Biochemist: This site on the DUF7344 domain-containing protein from Halobacteriales mixes exposed leucines and a phenylalanine with acidic and basic side chains. A binder has to cover the oily surface while accommodating both kinds of charge.

The target is: MERPPASATMDLSLEDALDCLSNKRRRHTIDIVDASDEPLSLSAVAERVAARQYDVDRDAVTGKQRKAVYTGLYQAHMGKLTAVDAVAFDERAKVLEPAENTAGLAHTLRWLRTQFSGGQRERPRP

The starting minibinder is: SGETPSEAVRRILNPLLAEFIDLIDNHDPDDPEVRAKLDKVLREIRRAVKRLRKAEAEEAAAAQ

Computed backbone of the complex, before any changes:
């Protein structure tokens, strides 16, 4: 591909950021990783995403729910997340860590919601 | 004077961002119809951002 100029890269970067944020499981993953003080296993992330997706406490997440989220994150979403540096993923260890754009993407989502949605839903607090 | 070119583009961009938020919060992202609307909105956002950057660059050059 010829020519993504710097300005085209920034335009594409905003589109890529918003496309990344268009899926609820990817949004939850970014928020969870951004809020964590330590690396998280994919299993731990899947449990926390499932709790948010199904609106239950973490201890009420079923094995079926967690496995469905784990599989979807690993097979469908991890590539998209790593491609925009939304998370860093250690494939061998199955561990997620913050990456270059984790905080920026989490902030973008929070900012957009306060500007347009009226902030009606609970959000993970910083 | 009135609205700057970059301010005019931001007025176009803000409704697009609002539509993006509505689609991602209130609709099923796996629905092909919703996906098509998201793709359209994202394309329009990209166009508006390109126009915004051009307008901002021209305004910055004029201010020098």
């Amino acid at each position: 591909m010829e020519r993504p100029p710097a300005s085209a890269t920034m335009d594409l970067s905003l589109e890529d950021a918003l496309d990344c944020l268009s899926n609820k499981r990817r949004r939850h993953t970014i928020d969870i990783v951004d809020a964590s003080d330590e690396p998280l296993s994919l299993s731990a992330v899947a449990e926390r995403v499932a709790a948010r997706q199904y609106d239950v406490d973490r201890d009420a997440v079923t094995g079926k729910q967690r496995k469905a989220v784990y599989t979807g994150l690993y097979q469908a979403h991890m590539g998209k997340l790593t491609a925009v540096d939304a998370v860093a993923f250690d494939e061998r260890a199955k561990v997620l860590e913050p990456a270059e754009n984790t905080a920026g993407l989490a902030h973008t989502l929070r900012w957009l919601r306060t500007q347009f949605s009226g902030g009606q839903r609970e959000r993970p607090r910083p | 004077s009135g609205e700057t070119p970059s301010e005019a583009v931001r007025r176009i961009l803000n409704p697009l961002l609002a539509e993006f938020i509505d689609l991602i919060d209130n609709h099923d992202p796996d629905d092909p119809e919703v996906r098509a609307k998201l793709d359209k909105v994202l394309r329009e956002i990209r166009r508006a951002v390109k126009r915004l950057r051009k307008a901002e660059a021209e305004e910055a050059a004029a201010a020098q």

How do they meet?

Structural biologist: The complexes are computer models, so every structure and binding outcome here is a prediction rather than a measurement. The binder has two helices joined by a loop. On the first, N14, L17, A18 and I21 cover the target's L112 and F116, while F20 lies against target L18 and S22. On the second, L42, I45 and V49 cover target L18 and L14. Salt bridges flank these contacts.

Biochemist: What happens with L17Y and P29D in the binder?

Structural biologist: They bring a large predicted gain. In the first helix, Y17 keeps the leucine's contact with target F116 but trades L112 for L14 and L18. In the loop, P29 only grazes target S22, whereas D29 hydrogen-bonds to the backbone of target K24 and pairs with R27. Binder D28 and D30 also gain salt bridges, both to target K24 and D30 to R25 as well. An acidic loop seems to suit this basic patch, though the two edits are not separated. This variant becomes the current lead.

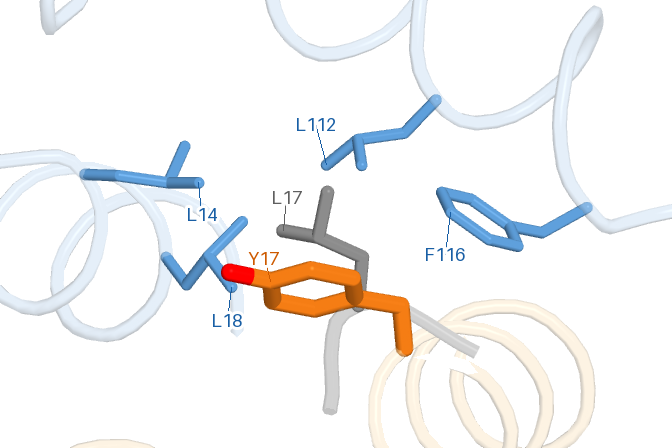
L17Y near target L14, L18, L112 and F116, with the old side chain gray, the new one orange and target residues blue. Each close-up shows one of several predicted models, with close polar atoms joined by dashes; the text follows the consensus of the predictions, so the two can differ.

Biochemist: Building on that, what about N14H and F20A?

Structural biologist: That is a large predicted loss. In the current lead, N14 touches target F116, and F20 rests on target L18, L21 and S22. The variant cannot be placed reliably, so its contacts are unknown. Removing the ring may leave a hydrophobic gap, but the histidine could also contribute.

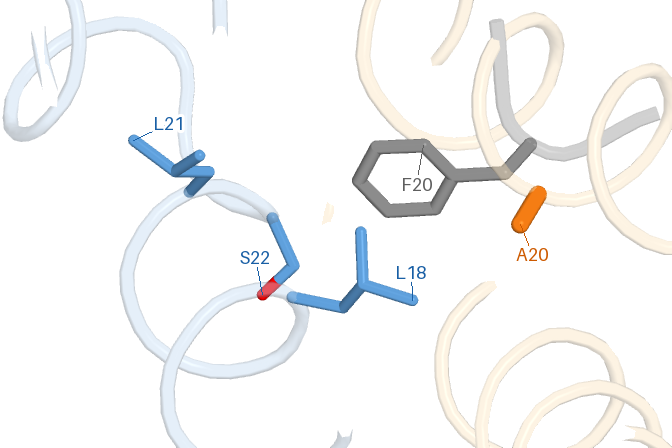
F20A beside target L18, L21 and S22.

Biochemist: And D25N, R35K, L38V and R46K?

Structural biologist: Predicted stability is about the same, so the current lead stays. The binder shifts, and N25 replaces a salt bridge to target R113 with hydrogen bonds to the backbone of L112 and Q115. On the second helix, K35 loses the hydrogen bond to target S22, V38 still only brushes that serine, and K46 switches its salt bridge from target D16 to D19. The new polar contacts may offset those lost.

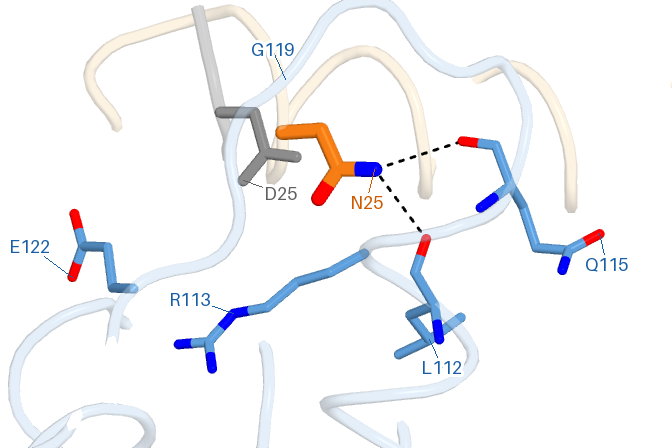
D25N with target L112, R113 and Q115.

Biochemist: What does S1G do?

Structural biologist: It makes no appreciable predicted difference and is not kept. Neither residue at this end of the binder has a lasting contact with the target.

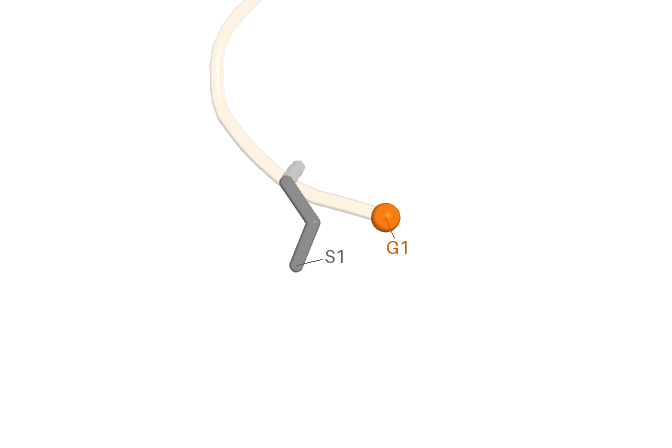
S1G, with the old binder overlaid on the new pose and no target residue near enough to draw.

Biochemist: How about I24L, D30K, R35Y and L38M?

Structural biologist: Together they are predicted to destabilize the complex greatly, and they are dropped. In the current lead, I24 contacts target R27, D30 pairs with target K24 and R25, and R35 and L38 lie by target S22. The variant has no dependable binding geometry. Lysine facing a basic patch would plausibly be repelled, but any of the four edits could share the blame.

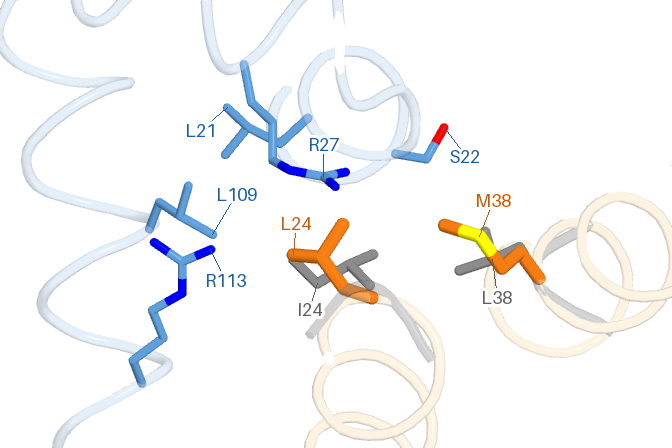
I24L and L38M overlaid on the earlier pose, near target L21, S22 and R27.

Biochemist: What about F20W alone?

Structural biologist: The prediction is essentially level, and phenylalanine stays. Tryptophan keeps the contacts with target L18 and L21, reaches L109 and L112, and hydrogen-bonds to S22, while binder R46 loses its salt bridge to target D16. There appears to be room for a larger ring, with no clear benefit.

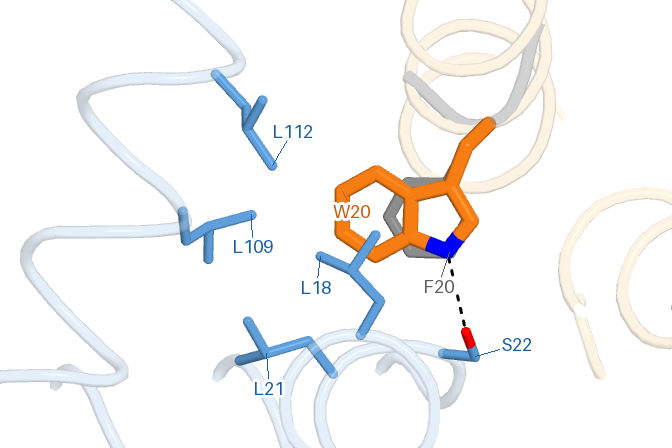
F20W among target L18, L21, S22, L109 and L112.

Biochemist: And F20Y, D29H, L42W and R46D together?

Structural biologist: A large predicted loss rules them out. No trustworthy pose emerges, so I can only reason from the old contacts. H29 gives up the negative charge facing target R27, and D46 puts an acid beside target E15 and D16. W42 adds bulk against target L18 and D19, while Y20 adds a hydroxyl near leucines. Their separate effects are unknown.

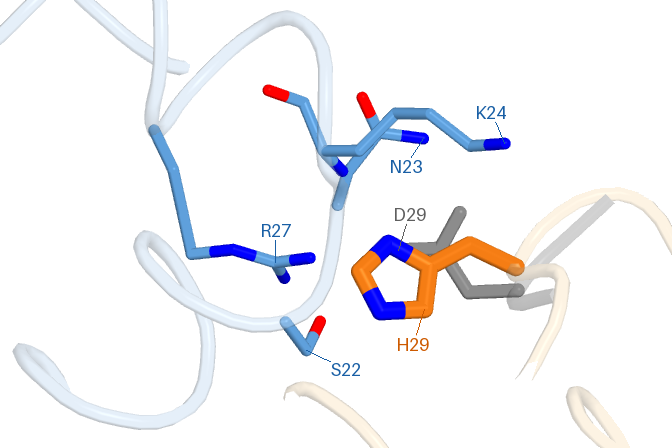
D29H overlaid on the earlier pose, with target S22, N23, K24 and R27.

Biochemist: What does L42Y do by itself?

Structural biologist: It is predicted to destabilize the complex severely, so leucine stays. Binder L42 sits against target L18 and D19, whereas tyrosine leaves L18 and lies against E15 and D19. The salt bridge from binder R46 to target D16 also goes, but F20W loses that without penalty. The likelier cause is a bulky, more polar ring failing to fit against target L18.

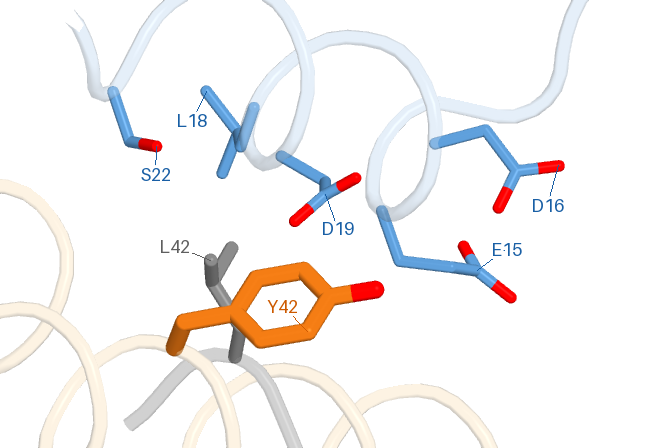
L42Y beside target E15, D16, L18 and D19.

Biochemist: What about P5E, V9I, P15A and Y17L?

Structural biologist: They give a predicted gain, and this variant becomes the current lead. The restored L17 leaves target L14 and L18 for L112 and keeps F116, which binder I21 now touches too. Binder R10 comes near target R3, a like charge. The other three edits make no stable target contact, though replacing prolines might favor the first helix. No single edit earns the credit, but tyrosine is evidently dispensable, which hints that P29D matters in the earlier pair.

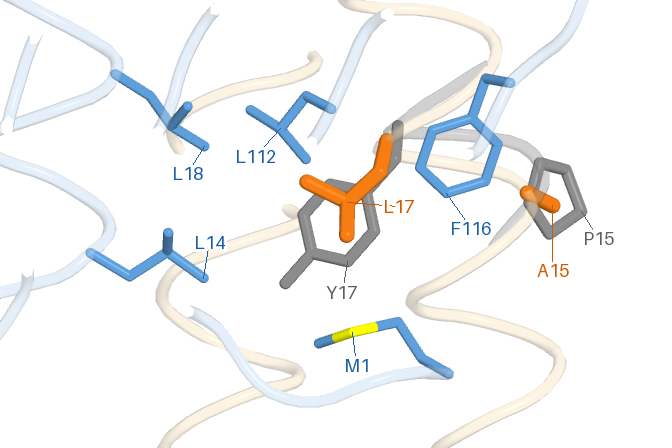
Y17L and P15A with target L14, L18, L112 and F116.

Biochemist: And V49L?

Structural biologist: This edit is predicted to stabilize the complex and joins the current lead. On the second helix, valine scarcely reaches target L14, while leucine packs against both L14 and E15. Its extra length probably closes a gap and buries more nonpolar surface.

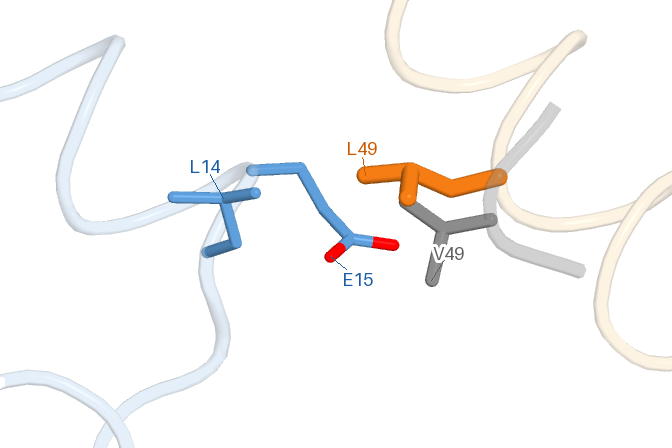
V49L beside target L14 and E15.

Biochemist: How do N14Y and E44Q fare?

Structural biologist: They are neutral in the prediction, and neither is kept. Y14 retains the contact with target F116 and adds M1, while binder position 44 stays clear of the target.

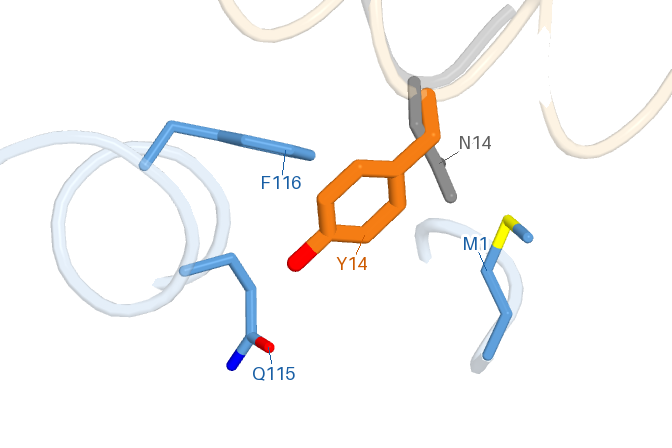
N14Y with target M1, Q115 and F116.

Biochemist: What about R10F?

Structural biologist: Predicted stability hardly moves, so arginine stays. It has no steady partner, whereas phenylalanine reaches from the first helix to target M1 and R3. Chain ends are often mobile, which may make such contacts worth little.

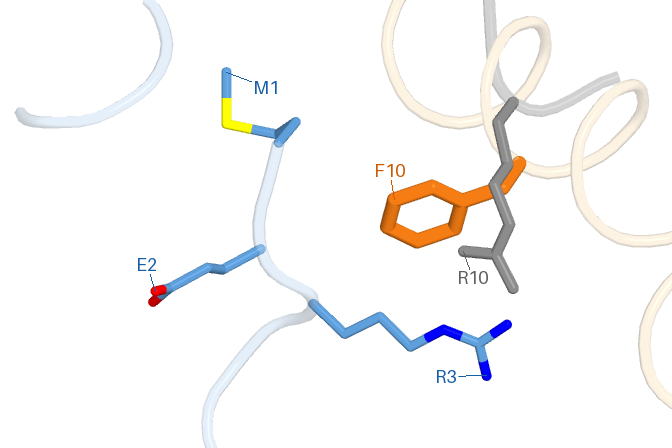
R10F near target M1, E2 and R3.

Biochemist: And D25L with L42H?

Structural biologist: The pair brings a large predicted loss and is discarded. L25 gives up the salt bridge to target R113, instead packing against L112, R113 and F116, with a backbone hydrogen bond to Q120. Meanwhile binder N14, L17 and A18 all lose target F116. H42 keeps target D19 but loses L18, echoing the tyrosine, although either edit could be responsible here.

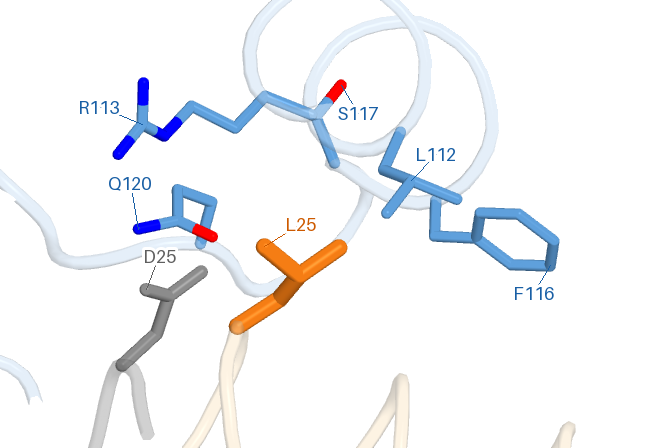
D25L with target L112, R113, F116 and Q120.

Biochemist: What happens with S1G, E5P, A15P and V34T?

Structural biologist: There is no clear predicted gain or loss, and the current lead stands. None of these positions holds a target contact. Elsewhere, binder I21 gains target S117 and binder R46 loses its bridge to target D16. Both prolines return without evident cost, which weakens the idea that removing them explains the earlier gain.

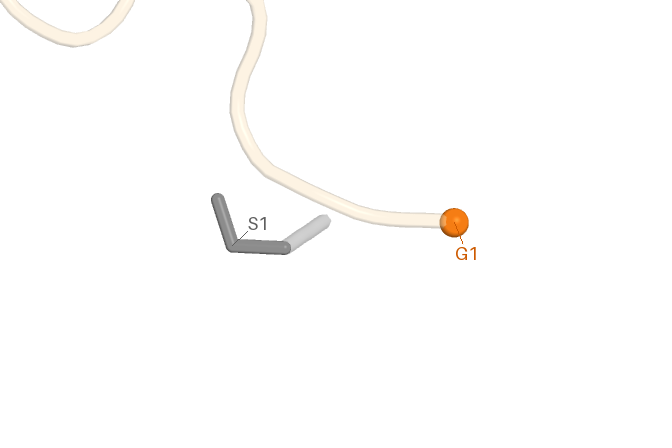
S1G, with the old binder superimposed on the new pose and no target residue within drawing range.

Biochemist: And R10L?

Structural biologist: It leaves predicted stability much as it is and is not adopted. Leucine picks up target M1 and binder E56 pairs with target R3, while binder I21 loses target R113. Again, touching the target's amino terminus seems to add little.

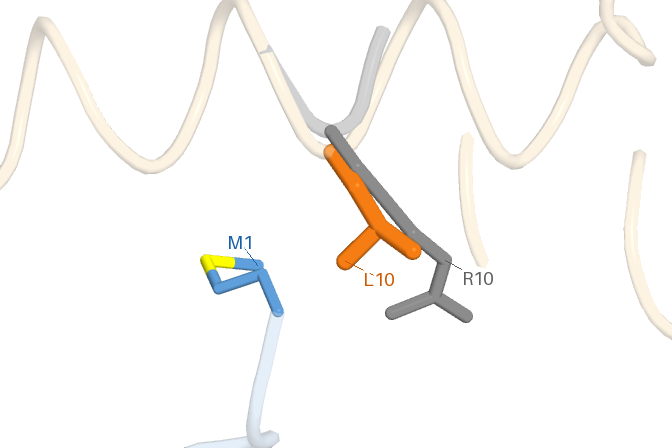
R10L beside target M1.

Biochemist: What about G2P and V34T?

Structural biologist: The predicted result is a tie, so neither carries forward. Both positions lack steady target contacts before and after, and a new contact between binder I21 and target S117 brings no evident advantage.

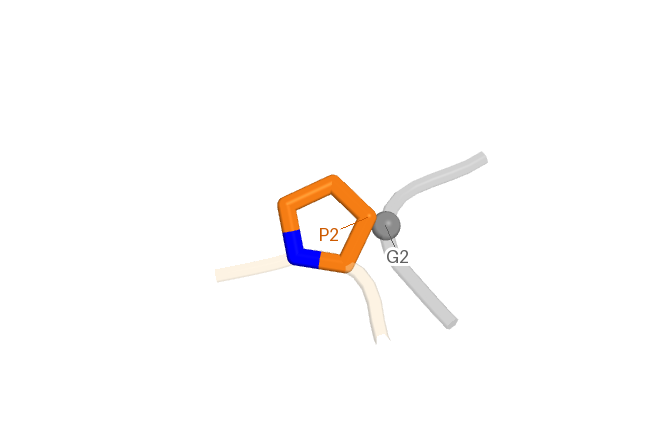
G2P, with no target residue close enough to show.

Biochemist: How does H27F compare?

Structural biologist: It is about even in predicted stability, and histidine stays. Neither side chain at this loop position engages the target consistently. Binder D29 loses its salt bridge to target R27, suggesting that this one pairing is dispensable while the loop's other contacts remain.

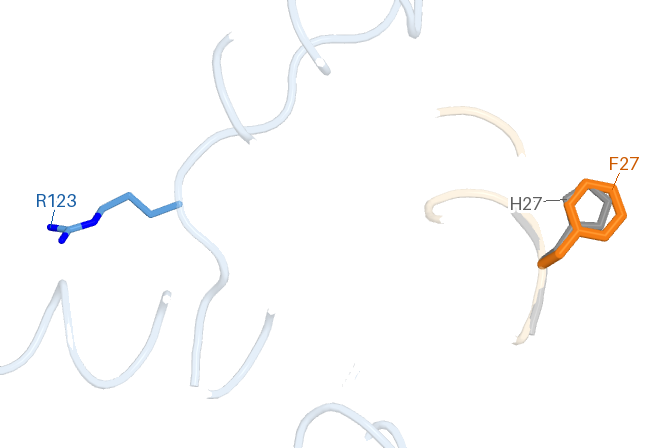
H27F near target R123.

Biochemist: And I21V with D22E?

Structural biologist: They produce little predicted change and are not kept. On the first helix, the shorter V21 still touches target L112 and F116 but no longer R113. Neither acid at binder position 22 has a steady partner.

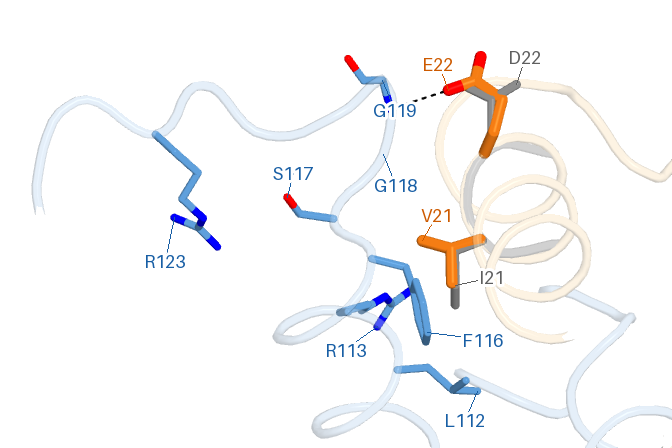
I21V and D22E with target L112, R113 and F116.

Biochemist: Which design is best overall?

Structural biologist: The current lead, which carries P5E, V9I, P15A, P29D and V49L. It shows a large predicted gain over the start, and its interface is modelled with confidence.

Its sequence is: SGETESEAIRRILNALLAEFIDLIDNHDDDDPEVRAKLDKVLREIRRALKRLRKAEAEEAAAAQ

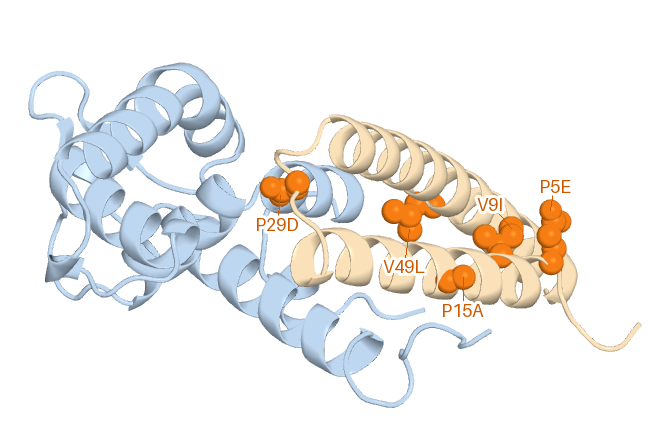
The whole final complex, with the target pale blue, the binder pale orange and side chains that differ from the start as orange spheres.

Biochemist: So what does this target want from a binder?

Structural biologist: The predictions favor well-fitted hydrophobic side chains bordered by complementary charges. On the binder's first helix, that means nonpolar residues at 17, 18 and 21 over target L112 and F116, and phenylalanine or tryptophan at 20 against target L18. On the second, they favor L42 and I45 against target L18, and leucine over valine at 49 to reach target L14.

Around that core, they favor an acidic loop at binder positions 28 to 30 facing target K24, R25 and R27, and basic residues at 46 and 53 facing target E15 and D16. Binder position 25 appears to accept aspartate or asparagine, and extra contacts with the target's amino terminus offer little.

The clearest thing to avoid is tyrosine at binder position 42, and probably other rings there. Shrinking F20 to alanine, making D25 hydrophobic and reversing the charge at 30 or 46 are also suspect, though each appears only alongside other edits in its predicted loss.